Student: A tryptophan sits among the helices of this site on a euryarchaeal orotate phosphoribosyltransferase. The target sequence is: MKELYDILFETKSIQIDTNNPFTFASGIKSPIYCDTRRLISYPKERKMILSGFLEKTSKLKIDCVIGVATGGVSWGAWLSDWLDVPFGYVRSSNKDYGKKQSIEGDIDVSKNILVIEDVVSTGGSIGRAINLLKQSSASSLNAFSIFSYQFSESLEMFQKLNVPFESLLTLEGLLEHSSDKIGDNKSEIQLWKKNHGSGEGND

The starting nanobody, numbered sequentially along its chain, is: DVQLVESGGGVVQPGGSLRLSCVASGYTFGTYVSGWYRQAPGKEREKVAHIYKYDFTTYADSAKGRFTISRDESKNTVYLQMNSLRPEDTAAYYCRAHNLRTGGDYWGQGTLVTVSS

Structure prediction before any mutation:
Amino acid sequence: MKELYDILFETKSIQIDTNNPFTFASGIKSPIYCDTRRLISYPKERKMILSGFLEKTSKLKIDCVIGVATGGVSWGAWLSDWLDVPFGYVRSSNKDYGKKQSIEGDIDVSKNILVIEDVVSTGGSIGRAINLLKQSSASSLNAFSIFSYQFSESLEMFQKLNVPFESLLTLEGLLEHSSDKIGDNKSEIQLWKKNHGSGEGND
Amino acid sequence: DVQLVESGGGVVQPGGSLRLSCVASGYTFGTYVSGWYRQAPGKEREKVAHIYKYDFTTYADSAKGRFTISRDESKNTVYLQMNSLRPEDTAAYYCRAHNLRTGGDYWGQGTLVTVSS
Repeated sequence: MKELYDILFETKSIQIDTNNPFTFASGIKSPIYCDTRRLISYPKERKMILSGFLEKTSKLKIDCVIGVATGGVSWGAWLSDWLDVPFGYVRSSNKDYGKKQSIEGDIDVSKNILVIEDVVSTGGSIGRAINLLKQSSASSLNAFSIFSYQFSESLEMFQKLNVPFESLLTLEGLLEHSSDKIGDNKSEIQLWKKNHGSGEGND
Repeated sequence: DVQLVESGGGVVQPGGSLRLSCVASGYTFGTYVSGWYRQAPGKEREKVAHIYKYDFTTYADSAKGRFTISRDESKNTVYLQMNSLRPEDTAAYYCRAHNLRTGGDYWGQGTLVTVSS
């Protein structure tokens, strides 16, 4: 696990700024920001991440993979190639007239689906993708991400959707395994997490 | 049905080398991850190495730089080359074949490696 968290630092996919916190689209202010878009350019490191996913999902039956656009598309494609299963993806809702959010690819929704995203914050995008799949009569869904902030909004959402969710890497895991990289910021990040992410298990 | 037979274990002095072999039958490589695991007395079974599609390999920290997993598809055999062996490498070594699609696991009966003077 430490090796996987170290990859986030080595690829500069984790940024820490306790003095000038990052503002997410949700309005949440965070001293830590995870951007896995850089990670896709590092073939060895992304294969290490993919192998970690396969270890975490080793007990699941997976018949197809659905990526959540845009961040989950590449990961979904690579994972489906290693699993030798069909791949599709869910586009974001499109404000262009005449386009609907849809499942792209030739996917049998009656089978066991793994839904993959790169980063989960509040869970808006992956939640919409899951709802679309359920509207298409999907009944066997598992959700995964590379990184989760473990915000209470996302945890509550997955519980309401009744879809199992796991993340390979988590904010709590980062604080546990990366103390040497986080340094003096750890206490402040832990306090922030306690105050803003204190909703874990609050359902 | 999938069967796995390990061989190549034995007694070796510290700093020595061994090569483990795992002959597989009942499947071909594809959606399977092949691997080596080990279990020392009184300890939990732990990963040593995996080999994935396209010969991508991963190792436990304890094995990195000393052990090499490989396979020969023509012989349906997975290997573990163990170099610079230490007393703490003493364990029963197990071959694993894991079906990534179904989640199914297959294990060999193990081969014993003892590193002592």

How do they meet?

Tutor: The binder's CDR2 residues Y52 and F56 lie against that tryptophan, target W82, while CDR3 reaches target L54, L83 and the loop around I62. All structures and effects here are computed, and none has been confirmed by experiment.

Student: What does D105→E do in CDR3?

Tutor: It is predicted to be neutral, so the start remains the incumbent, our best design so far. Aspartate has no stable partner, and the longer glutamate only grazes target K59.

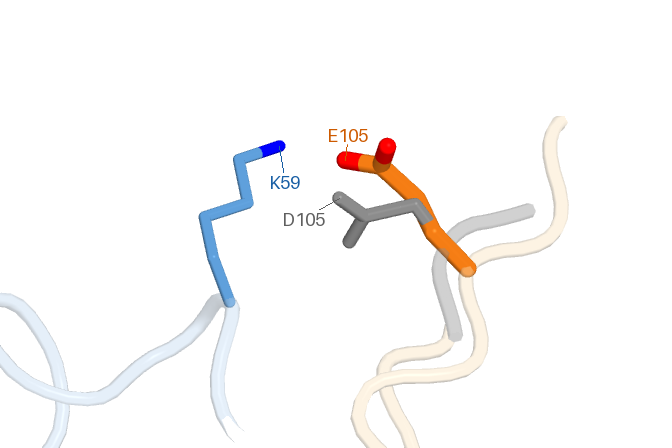
D105→E beside target K59, with the old side chain gray, the new one orange and target residues blue. These views use one predicted model apiece and draw its polar contacts as dashes; the text goes by what most predictions agree on, which may be fewer bonds.

Student: And F56→W in CDR2?

Tutor: Affinity is expected to hold steady, and the incumbent stays. Both rings cover target K47, M48 and W82. Tryptophan adds a hydrogen bond to target S51, but binder T58 loses target M48, perhaps offsetting the gain.

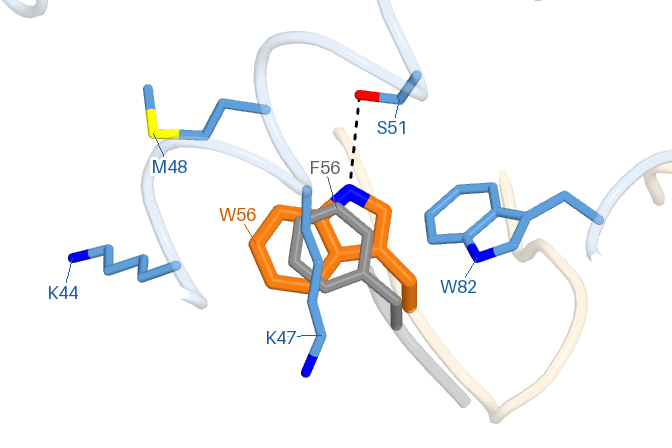
F56→W among target K47, M48, S51 and W82.

Student: How about F56→L + T102→S?

Tutor: This mutant is expected to reduce affinity sharply and is dropped. It has no reliable modelled pose. T102 in CDR3 only skims target L60 and K61, so losing the well-packed F56 ring is the likelier cause, though neither substitution is isolated.

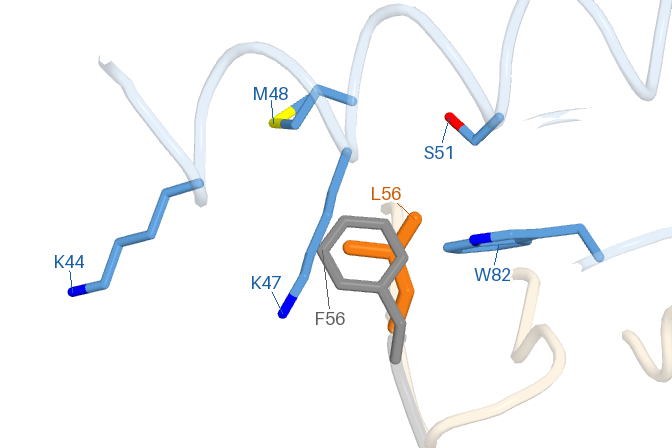
F56→L near target K47, M48 and W82.

Student: What about G103→T in CDR3?

Tutor: The predicted effect is neutral, so glycine stays. It brushes target S58 and L60, whereas threonine rests against K59 and L60. Extra contact here apparently adds little.

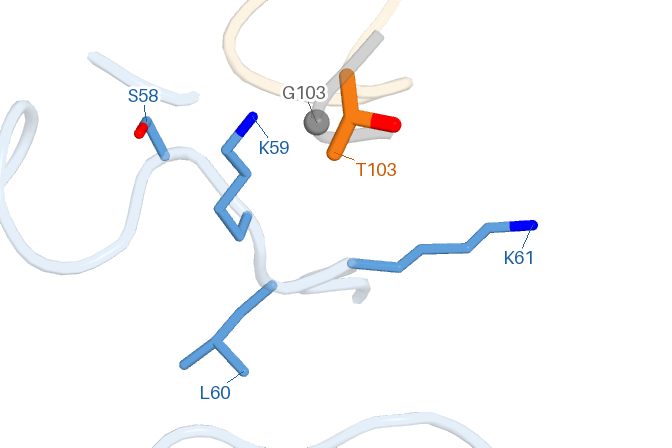
G103→T beside target S58, K59 and L60.

Student: Suppose we take L100→P, also in CDR3.

Tutor: That is expected to enhance affinity, and it becomes the incumbent. Both side chains contact target L54 and L83, so contacts don't explain the gain. Proline's restricted backbone may suit the loop's shape.

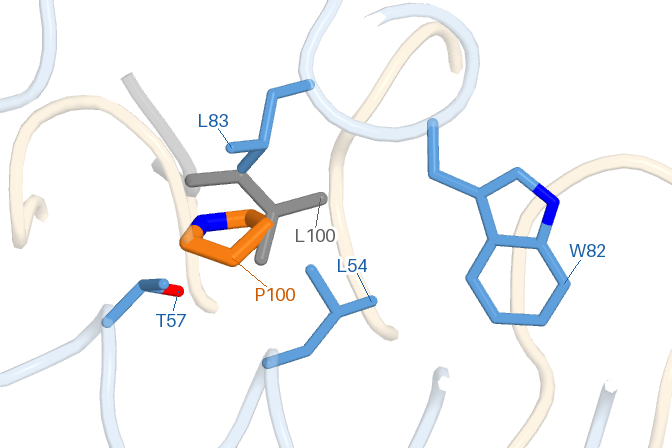
L100→P near target L54 and L83.

Student: What happens with Y54→V in CDR2?

Tutor: It is predicted to be strongly deleterious, so we keep tyrosine, which hydrogen-bonds to target D81 and leans on W82. Short, nonpolar valine cannot supply that bond, and no dependable pose emerges.

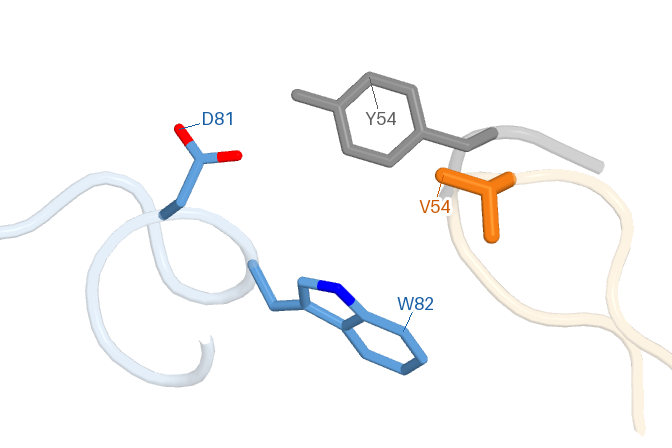
Y54→V beside target D81 and W82.

Student: And Y52→V?

Tutor: Expect reduced affinity; the incumbent stands. Tyrosine covers target S51, L54 and W82 and hydrogen-bonds to E55. Valine retains only L54 and W82. Binder V33, F56 and H98 pick up contacts, but these seemingly cannot replace the ring and its hydroxyl.

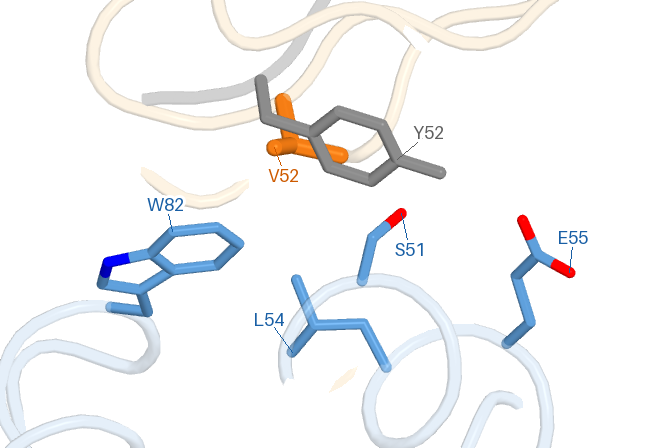
Y52→V among target S51, L54, E55 and W82.

Student: How does P100→M fare?

Tutor: The prediction is deleterious, so proline remains. Methionine keeps target L54 but loses L83, and binder Y54 comes off target W82. A long, flexible side chain may fit this spot poorly.

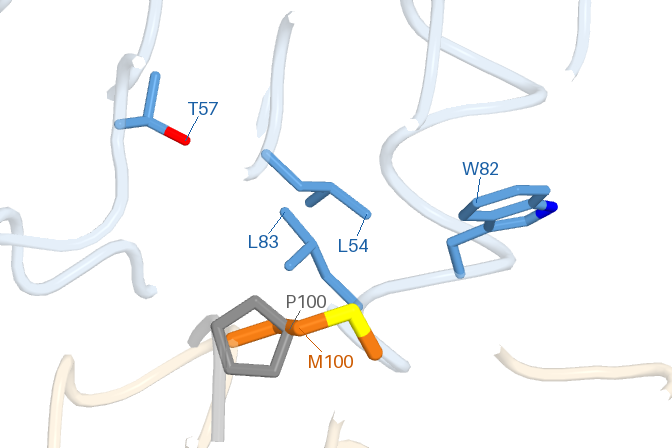
P100→M near target L54, W82 and L83.

Student: What of Y54→D?

Tutor: No real change in affinity is expected, and tyrosine stays. Aspartate makes no lasting contact, binder F56 loses target W82, and binder P100 loses target L54. However, binder K53 gains a salt bridge to target D81, which may compensate. So tyrosine is replaceable, although contacts don't fully explain why aspartate is tolerated and valine is not.

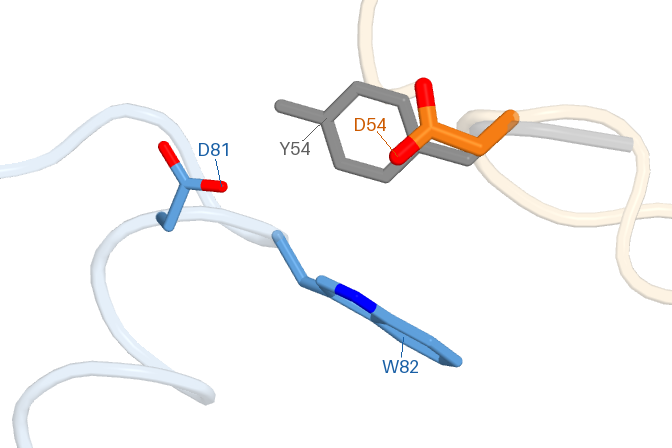
Y54→D beside target D81 and W82.

Student: What about H98→F in CDR3?

Tutor: It is predicted to be beneficial and joins P100 in the incumbent. Histidine rests only on target S58, while phenylalanine spreads across L54, E55 and S58, suggesting this helix face suits a broad nonpolar ring. Binder Y52 and R101 gain hydrogen bonds to the backbone of target S51 and D84, respectively, and the backbone bond with target I62 passes from binder R101 to P100.

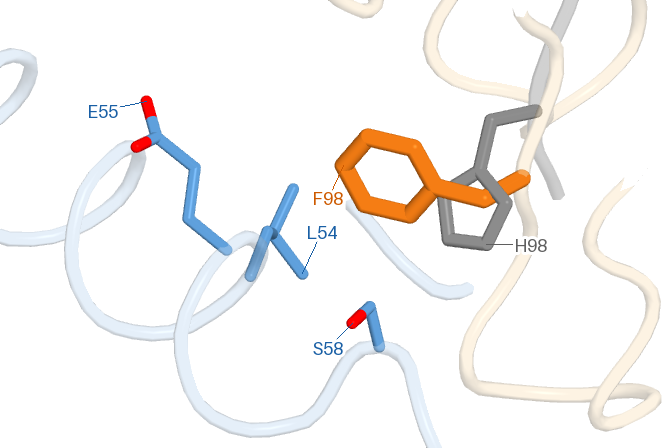
H98→F against target L54, E55 and S58.

Student: And Y54→R + F56→L?

Tutor: A large drop in affinity is expected, so the pair is discarded. Without a trustworthy pose, we cannot say what replaces tyrosine's bond to target D81 or phenylalanine's cover of target K47, M48 and W82. Both mutants containing F56→L fare badly, but each carries another substitution.

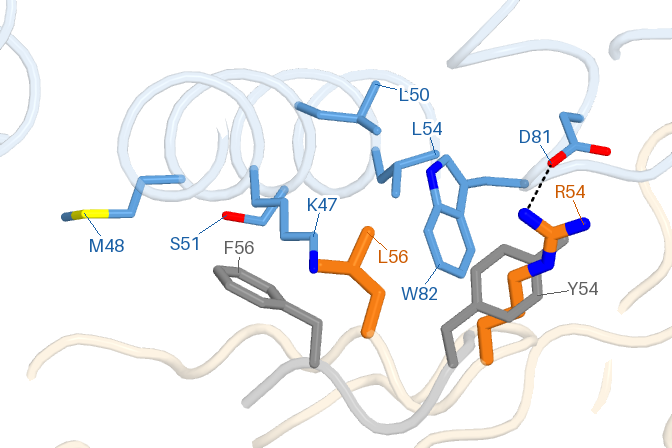
Y54→R + F56→L near target K47, M48, D81 and W82.

Student: How about T31→S + Y52→S?

Tutor: This is predicted to be severely deleterious and is set aside. The model cannot place it with confidence. T31 in CDR1 normally touches target L83 and D84, and serine is too small to span Y52's patch. The valine result points toward position 52, without clearing position 31.

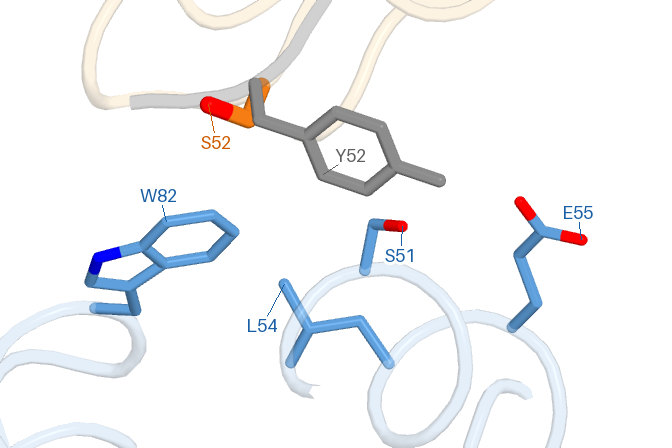
Y52→S near target S51, L54, E55 and W82, with the mutant laid onto the earlier design's pose.

Student: What does T31→R + F98→S do?

Tutor: It is expected to reduce affinity, leaving the incumbent in place. Arginine trades threonine's packing for a salt bridge to target D84, and binder K53 gains one to target D81. Serine, though, merely grazes target S58, and binder P100 loses target L54. Lost packing plausibly outweighs the charge pairs, but the substitutions cannot be separated.

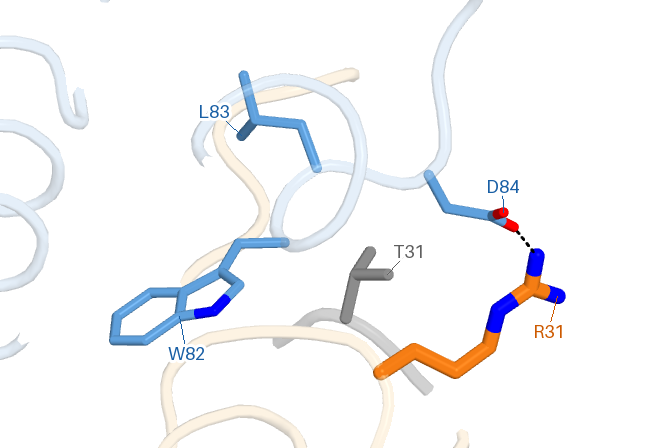
T31→R near target W82, L83 and D84.

Student: And Y52→P?

Tutor: The model predicts a strongly deleterious effect, so tyrosine is retained. No credible pose appears. Proline lacks the ring that covers target L54 and W82 and the hydroxyl for target E55, and it may also distort CDR2.

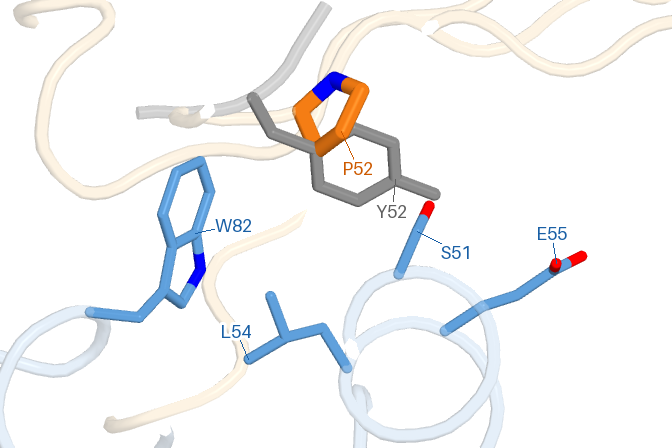
Y52→P among target S51, L54, E55 and W82.

Student: What about T28→I in CDR1?

Tutor: It is predicted to be neutral and is not adopted. Neither side chain engages the target consistently. Elsewhere, binder P100 gains a backbone hydrogen bond to target T57 and binder K47 loses its salt bridge to target E55, among other shifts with little net effect.

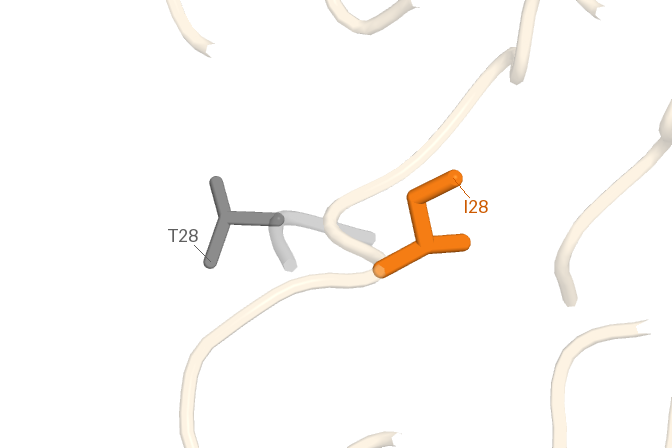
T28→I, with the old binder laid onto the new pose and no target residue close enough to draw.

Student: How does P100→L + R101→I fare?

Tutor: Affinity is expected to fall steeply, and the incumbent holds. P100 nestles against target L54, T57 and L83 and bonds to I62 through its backbone. R101 lies on target L83 and V85 and forms a salt bridge with D84. The mutant has no convincing pose. The starting design tolerates L100, so isoleucine or the combination may be responsible.

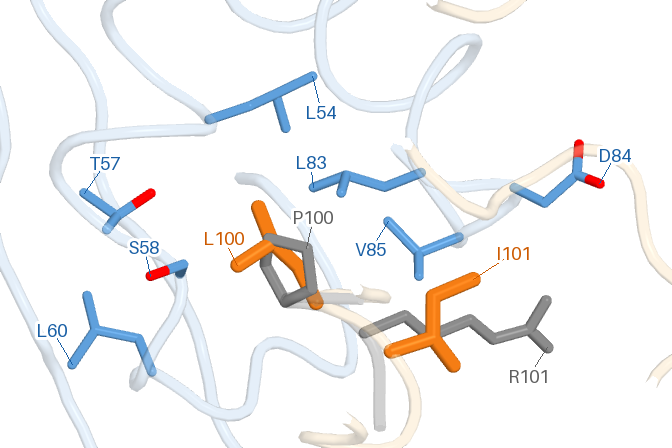
P100→L + R101→I near target L54, T57, L83, D84 and V85.

Student: And P100→G + R101→G?

Tutor: The pair is expected to enhance affinity and becomes the incumbent. The side-chain packing and the salt bridge to target D84 disappear, yet G100 keeps the backbone bond to target I62, and G101 makes a backbone hydrogen bond to target K61. Binder K53 also gains a salt bridge to target D81. Glycines may let CDR3 settle against the target loop, though neither earns the credit alone.

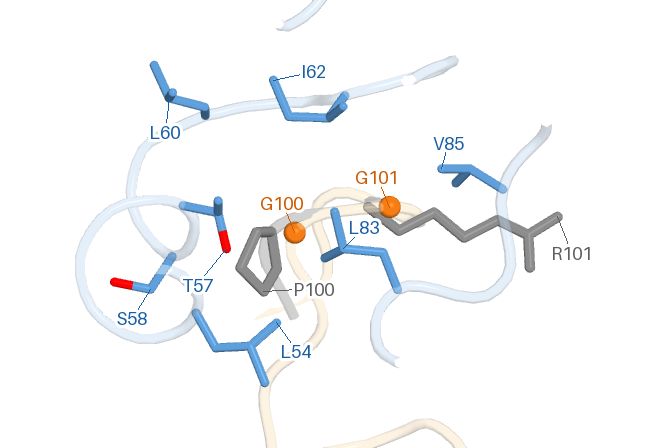
P100→G + R101→G near target L54, I62, L83 and V85.

Student: Which design comes out best overall?

Tutor: That one, carrying H98→F + L100→G + R101→G relative to the start. Its modelled interface is confident, and its predicted affinity is much improved. Its sequence is: DVQLVESGGGVVQPGGSLRLSCVASGYTFGTYVSGWYRQAPGKEREKVAHIYKYDFTTYADSAKGRFTISRDESKNTVYLQMNSLRPEDTAAYYCRAFNGGTGGDYWGQGTLVTVSS

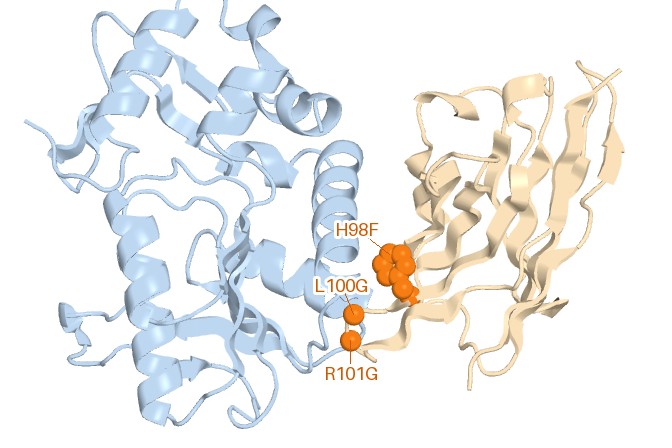
The final complex, with the target pale blue, the binder pale orange and side chains that differ from the start as orange spheres.

Student: So what does this target want from a binder?

Tutor: The predictions favor aromatic cover of its helices: tyrosine at binder position 52 for target S51, L54, E55 and W82, phenylalanine or tryptophan at 56 for target K47, M48 and W82, and phenylalanine at 98 for target E55 and S58.

Around these rings, the best model pairs binder K47 and H50 with target E55, binder K53 and Y54 with target D81, and binder K64 with target E3. At binder positions 100 and 101, backbone fit to target K61 and I62 seems to matter more than bulk, with paired glycines preferred.

The predictions argue against shrinking Y52, or using valine at 54 or methionine at 100. Less certainly, they disfavor leucine at 56, serine at 98 and isoleucine at 101. The substitutions tried at 28, 103 and 105 offer no predicted gain.